Interviewer: A tyrosine sits on a strand in the binding site of our target, a putative MobA-like protein from unclassified Paracoccaceae.

The target is: MRGRDKLFEVVERTPILTRLVQYAQGCGAVYVTLPEPNHPRHDLLAGTQALPIYVPDAADGMSASIKRACAAVSGTSAKGMMILTGDLPDLTEAHFTQICTEWAKDQTRYVQAKDRDGKPGHPVIIPKSGWDDIETLQGDIGLRNILREKRIEYVSFKDYGPTLDLDTPEAWDAWRAAR

The starting 77-residue minibinder is: MEEVLRFMEEALDRMRAAAEEPGPVGEIVRPHYAALRNMYEVLKERGASEEEARAQKRQAEKLLEQMRRLVRRALAQ

The predicted pose of the binder on its target:
């Protein structure tokens, strides 16, 4: 995949972590945020080339994980950071491929997926020029607020993969049964 | 804990030149360097019990072995 060393990919932990990591690996190096080195989900990385990013303050929410990923990516030659929560079970390899292809056209731009109804979701790519905004995030400033101020190149999909967010064990059980 | 920090510092120092290279070795080393640097910074900032530090060293060793395996594969091609 073109630009493999140019894109820092961050996947938050999820029941479907291995599958999402495999899809994201087609676009570049993949990092998975974990709260601690002893976390049992380290075994889920076995069989993948995903690398851990430890976030001891993960309980503060997604912003803490994004800040730690930003600090880590600053030590690389990456030109963009793709962010994916791990609770979007309907994302497919095609979602990742199309987002990465669009970003490759102009790597200075923000690129973000939209679902069938036009709702912005994940994956989202933040170019290097946007990383300073992330590093200054405090617990009361969300990623959505940062993105609202930016010119974003959207990729529209005809499904709900970018936005279908499962947030309870019951929702996950129902989703698995409907497959 | 101090022994684990020294282990990580020495590994990062050995990796630094390769991580700056543009070719296939650099493409492998840079992601592993970023991950190991995160491990080091977290351990330095937060400290750890002796058992936690040993767990971090084990994870660092696994990461380095994976990196070495990938580099050997790339150079064989």
């Amino acid at each position: 995949m073109r630009g493999r060393d140019k894109l820092f990919e961050v996947v938050e932990r999820t029941p479907i972590l291995t599958r999402l990591v495999q899809y994201a690996q087609g676009c570049g190096a993949v990092y998975v945020t974990l709260p601690e080195p002893n976390h049992p989900r380290h075994d889920l990385l076995a069989g993948t080339q995903a690398l851990p990013i430890y976030v001891p303050d993960a309980a503060d929410g997604m912003s803490a994980s994004i800040k730690r990923a930003c600090a880590a990516v600053s030590g690389t030659s990456a030109k963009g950071m793709m962010i994916l929560t791990g609770d979007l079970p309907d994302l497919t390899e095609a979602h990742f491929t199309q987002i990465c292809t669009e970003w490759a056209k102009d790597q200075t731009r923000y690129v973000q997926a939209k679902d069938r109804d036009g709702k912005p979701g994940h994956p989202v790519i933040i170019p290097k020029s946007g990383w300073d905004d992330i590093e200054t995030l405090q617990g009361d400033i969300g990623l959505r607020n940062i993105l609202r101020e930016k010119r974003i190149e959207y990729v529209s999909f005809k499904d709900y993969g970018p936005t279908l967010d499962l947030d309870t064990p019951e929702a996950w059980d129902a989703w698995r049964a409907a497959r | 804990m101090e022994e684990v920090l020294r282990f990580m510092e020495e590994a990062l120092d050995r990796m630094r030149a390769a991580a700056e290279e543009p070719g296939p070795v650099g493409e492998i080393v840079r992601p592993h360097y970023a991950a190991l640097r995160n491990m080091y910074e977290v351990l330095k900032e937060r400290g750890a019990s002796e058992e936690e530090a040993r767990a971090q060293k084990r994870q660092a060793e696994k990461l380095l072995e994976q990196m070495r395996r990938l580099v050997r594969r790339a150079l064989a091609q």

How do they meet?

Designer: The binder's second helix lies against that tyrosine, Tyr54, and its third helix reaches the target's Pro37, His42 and Leu51. All structures and binding changes here are computed, not measured.

Interviewer: Take R46L+Q59L+Q66H. Binder Arg46 touches target Pro56 near Arg68, Gln59 hydrogen-bonds to target His42, and Gln66 grazes the surface. Is predicted binding better, worse or the same?

Designer: Far worse, so the start remains our working design. No reliable pose emerges. Leucine cannot make the His42 bond, which may matter, but three mutations share the result.

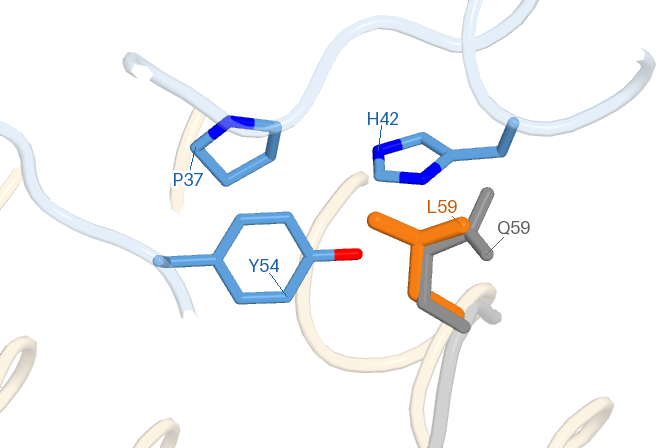
Q59L near target Pro37, His42 and Tyr54, with the old side chain gray, the new orange and target residues blue. The close-ups each come from a single predicted structure, whose polar contacts are dashed; the text goes by what most predictions agree on, which may be fewer bonds.

Interviewer: Binder Met39 rests against target Tyr54, and Glu45 forms a salt bridge with target Arg68. Does M39L+E45M improve modelled binding?

Designer: No, it worsens it. Leu39 touches target Pro37 and Tyr54, while Met45 only brushes Pro56 and Arg68. Losing the charge pair is one plausible cost.

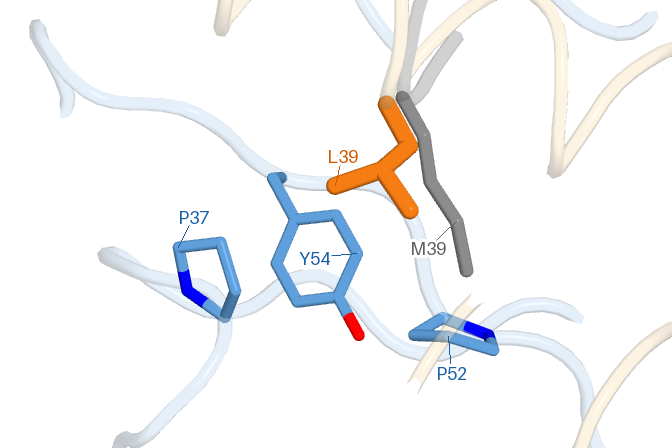
M39L beside target Pro37, Pro52 and Tyr54.

Interviewer: Binder Asn38 touches target Ile53 and hydrogen-bonds to Tyr54's backbone, while Gln56 meets target Pro37. Is N38E+Q56V a weaker or stronger partner?

Designer: Much weaker, the prediction suggests, with no dependable pose. Glutamate's side chain cannot donate a hydrogen bond, and its charge may sit poorly against the strand.

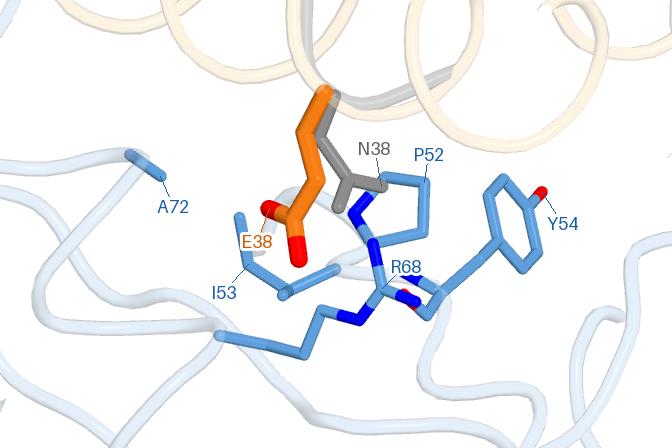
N38E, overlaid on the earlier pose, near target Ile53 and Tyr54.

Interviewer: Binder Pro31 contacts target Ala29 and Tyr31, while Glu52 has no steady partner. Is P31Y+E52H predicted to outperform the working design?

Designer: No, it is on par, and is set aside. The new tyrosine keeps those contacts, reaches target Thr76 and bonds to Asp5's backbone, while His52 skims the target around Pro37. More contacts need not bring a gain.

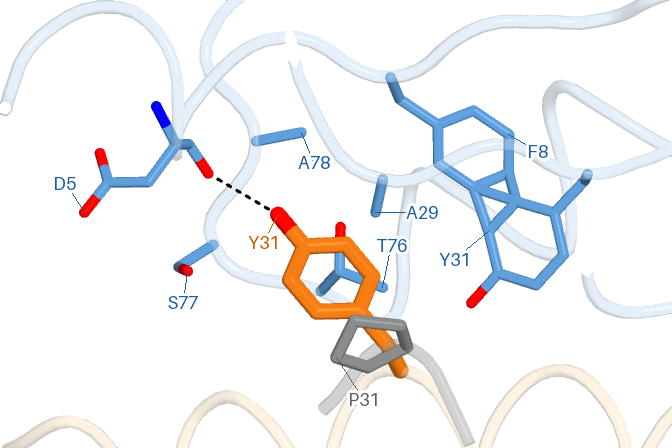
P31Y among target Asp5, Ala29, Tyr31 and Thr76.

Interviewer: In E52D+Q59Y+L70P, the binder changes its free Glu52, the Gln59 bonded to target His42, and Leu70, which grazes target Gln49. Is computed binding better, worse or unchanged?

Designer: Worse. Asp52 gains a hydrogen bond to target Asn38, but Tyr59 touches His42 without bonding. Pro70 makes no lasting contact and may distort its helix.

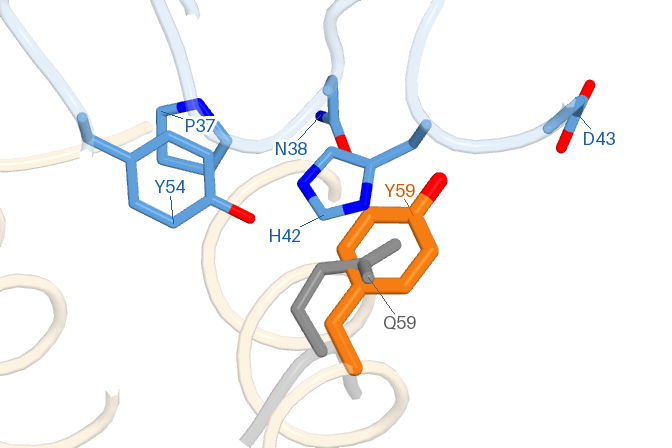
Q59Y near target Pro37, His42 and Tyr54.

Interviewer: Binder Glu27 sits by the like-charged target Asp5, and Asn38 holds the target's strand. Does E27H+N38W make the binder stick better?

Designer: No, predicted binding is far worse, and the pose is uncertain. Any relief of repulsion may be outweighed by putting bulky tryptophan where a small amide meets the backbone.

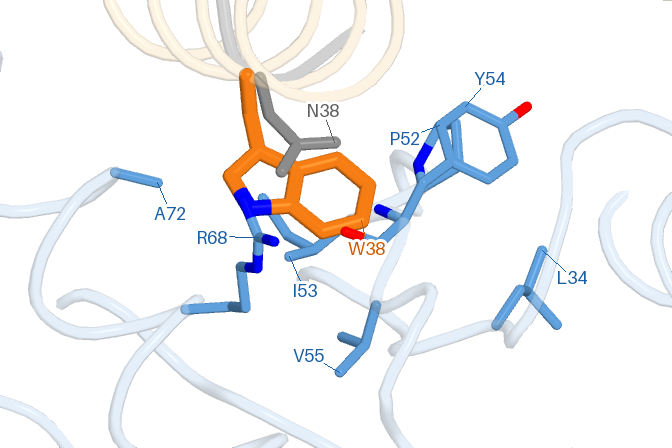
N38W, overlaid on the earlier pose, near target Ile53, Tyr54 and Ala72.

Interviewer: Binder Arg30 pairs with target Asp5 and bonds to Ser77, while Pro31 leans on target Ala29 and Tyr31. Is R30L+P31N weaker or stronger?

Designer: Stronger, by the prediction, so it becomes the working design. Leu30 lies against target Thr76 and Ser77, Asn31 keeps the backbone hydrogen bond to target Tyr31, and binder Gln66 engages target Thr48 and Gln49. Nonpolar contact may suit the Thr76 loop better than an exposed salt bridge, though neither mutation is tested alone.

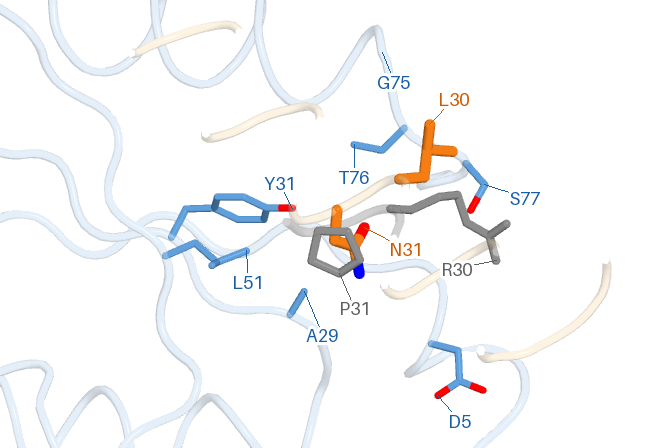
R30L+P31N near target Tyr31, Thr76 and Ser77.

Interviewer: Binder Tyr33 has no consistent contact, and Leu63 touches target Leu51. Is it correct that Y33W+L63T is expected to outperform the working design?

Designer: Correct, and both mutations carry forward. Trp33 reaches target Gly75, while Thr63 only skims Leu51 and Pro52. Binder Ala34, Ala35 and Arg37 gain contacts with target Tyr31, Leu51 and Ala71, respectively. Glycine leaves room for a broad ring, and the pair may let the second helix settle closer.

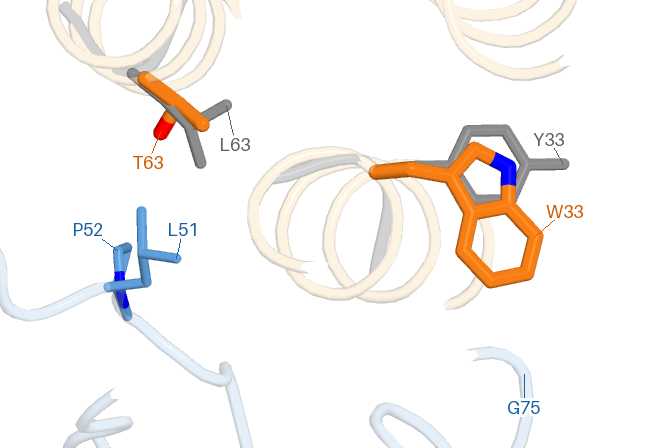
Y33W+L63T with target Leu51, Pro52 and Gly75.

Interviewer: Binder Met39 touches target Tyr54, and Arg46 touches target Pro56 near the positive Arg68. Is M39Y+R46E predicted to be better, worse or the same?

Designer: About the same, so it is not kept. Tyr39 contacts target Pro52 and Tyr54, and Glu46 retains Pro56. The charge repulsion disappears, but binder Ala34 loses target Tyr31, perhaps offsetting that.

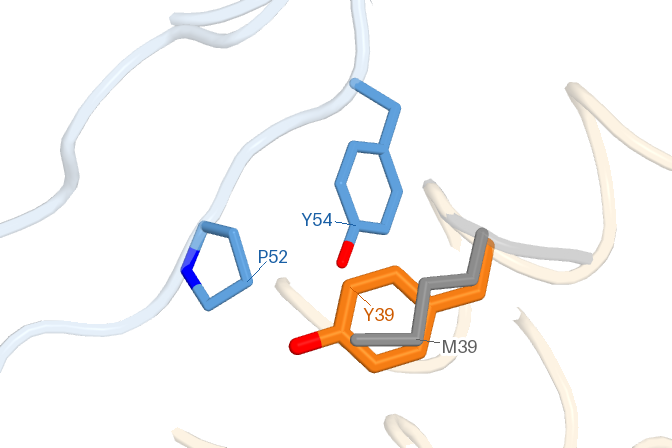
M39Y beside target Pro52 and Tyr54.

Interviewer: R46K+A48G+Q56M changes that same arginine, the binder's noncontacting loop residue Ala48, and Gln56, now against target Pro37 and Tyr54. Does it help?

Designer: Yes, predicted binding improves, making this the working design. Met56 keeps both contacts, binder Ala55 joins it at Pro37, Lys46 grazes target Pro56, and Gly48 stays clear. Methionine may suit those rings, and repulsion from Arg68 may ease, but the credit cannot be divided.

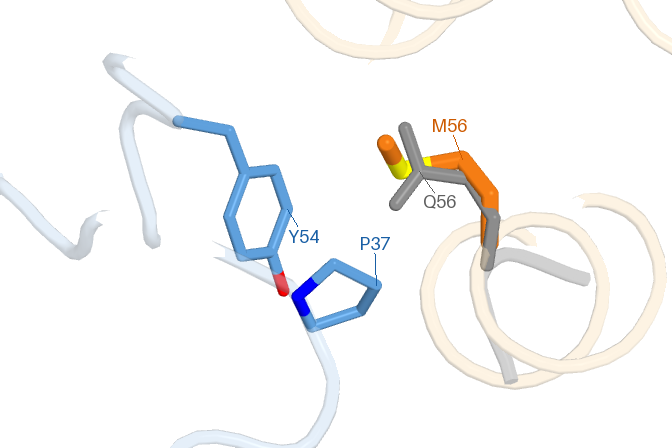
Q56M beside target Pro37 and Tyr54.

Interviewer: Binder His32 meets target Leu51, and Gln59 now nestles among target Pro37, His42 and Tyr54. Is H32Y+Q59N a weaker or stronger partner?

Designer: Weaker, as modelled. Tyr32 keeps Leu51, and Asn59 hydrogen-bonds to all three neighbours, so the contacts do not explain the decline.

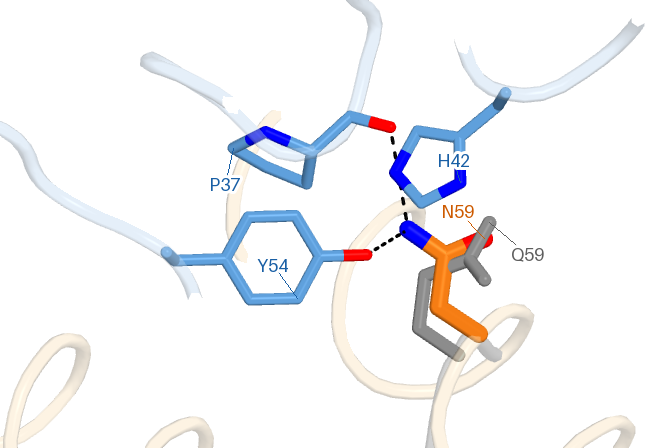
Q59N among target Pro37, His42 and Tyr54.

Interviewer: Binder Met39 now spans target Pro52 and Tyr54, while Leu64 has no stable target contact. Does the M39L+L64M mutant outperform the working design?

Designer: No, it is predicted to underperform greatly. Leu39 keeps only Tyr54, Met64 stays unengaged, and binder Gln59 loses target Pro37 while bonding to His42. Both Leu39 mutants decline, so a branched side chain may fit poorly, though neither isolates it.

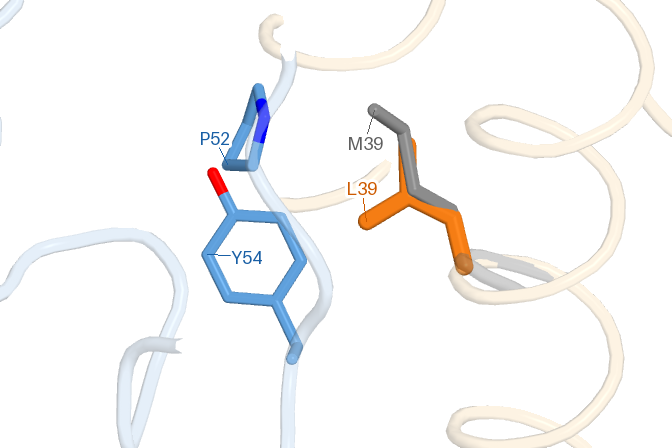
M39L beside target Pro52 and Tyr54.

Interviewer: Binder Leu30 touches target Thr76, and Leu70 touches target Gln49. Is L30I+L70R better, worse or the same?

Designer: About the same in the prediction, so the working design stands. Both replacements keep their partners, suggesting some tolerance at these edges.

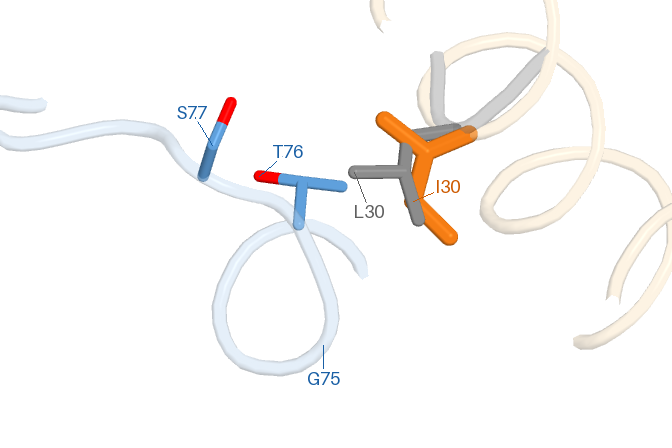
L30I near target Gly75, Thr76 and Ser77.

Interviewer: Binder Ala35 sits against target Leu51, with Asn38 still bonded to the target's strand. Does A35Y+N38M improve expected binding?

Designer: No, it makes it far worse, leaving no trustworthy pose. Tyrosine may crowd a tight spot, and methionine cannot reproduce asparagine's hydrogen bond.

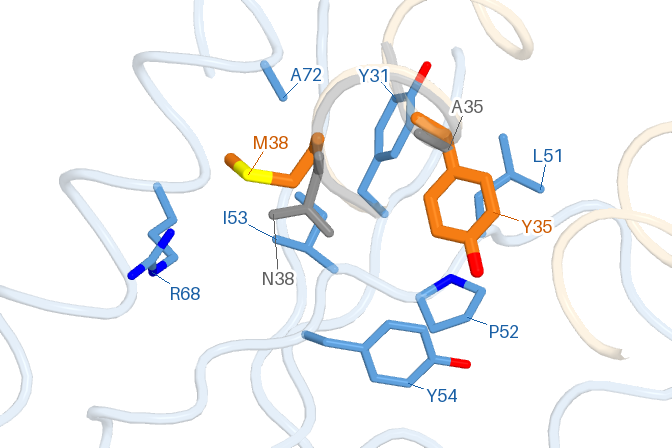
A35Y+N38M near target Leu51, Ile53 and Tyr54.

Interviewer: Binder Glu27 now brushes target Ser77, and Gln66 rests on target Gln49. Is E27Q+Q66Y weaker or stronger?

Designer: Far weaker, as computed. Gln27 bonds to Ser77, but Tyr66 loses steady contact. Binder Met39 loses target Pro52, and binder Ala55 and Gln59 lose Pro37, suggesting a wider shift.

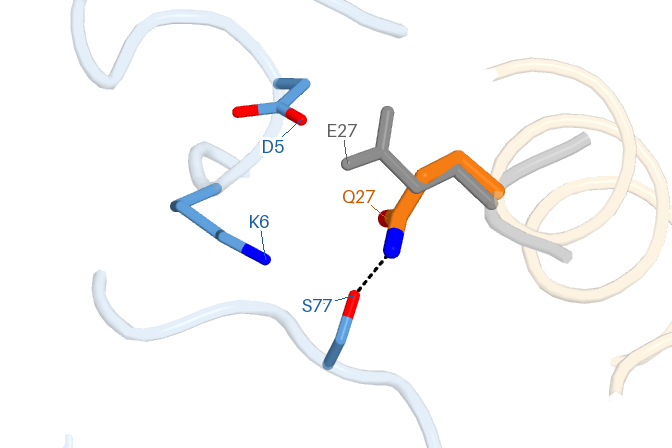
E27Q near target Asp5, Lys6 and Ser77.

Interviewer: Which design comes out best overall?

Designer: The one carrying R30L+P31N+Y33W+R46K+A48G+Q56M+L63T, predicted to bind far better than the start, with a confidently modelled interface.

Its sequence is: MEEVLRFMEEALDRMRAAAEEPGPVGEIVLNHWAALRNMYEVLKEKGGSEEEARAMKRQAEKTLEQMRRLVRRALAQ

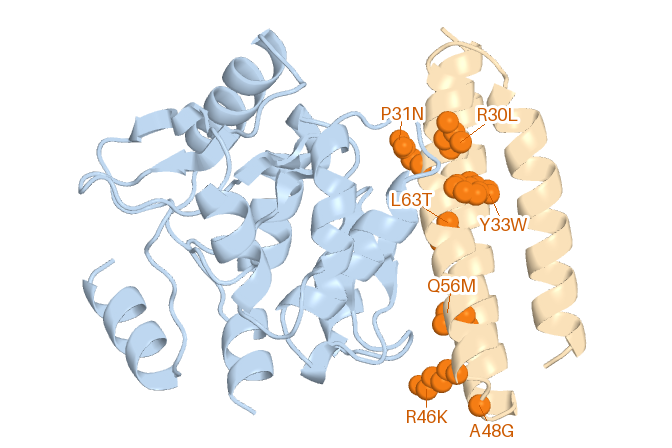
The final complex, with the target pale blue, the binder pale orange and changed side chains as orange spheres.

Interviewer: What does this target want from a binder?

Designer: The predictions favor a second helix close against the target's Leu51 to Tyr54 strand, with small alanines at binder positions 34 and 35, Asn38 bonding to the backbone, flexible Met39 and nonpolar Val42 against Tyr54, and Glu45 paired with target Arg68. Around that core, they favor leucine or isoleucine at 30 and tryptophan at 33 facing the target's Gly75 loop, methionine at 56 by target Pro37, and glutamines at 59 and 66.

They disfavor mutants that replace binder Asn38, Gln59 or Gln66, put leucine at 39, add bulk at 35 or place proline at 70. Because every mutation comes with others, each of these preferences remains an inference.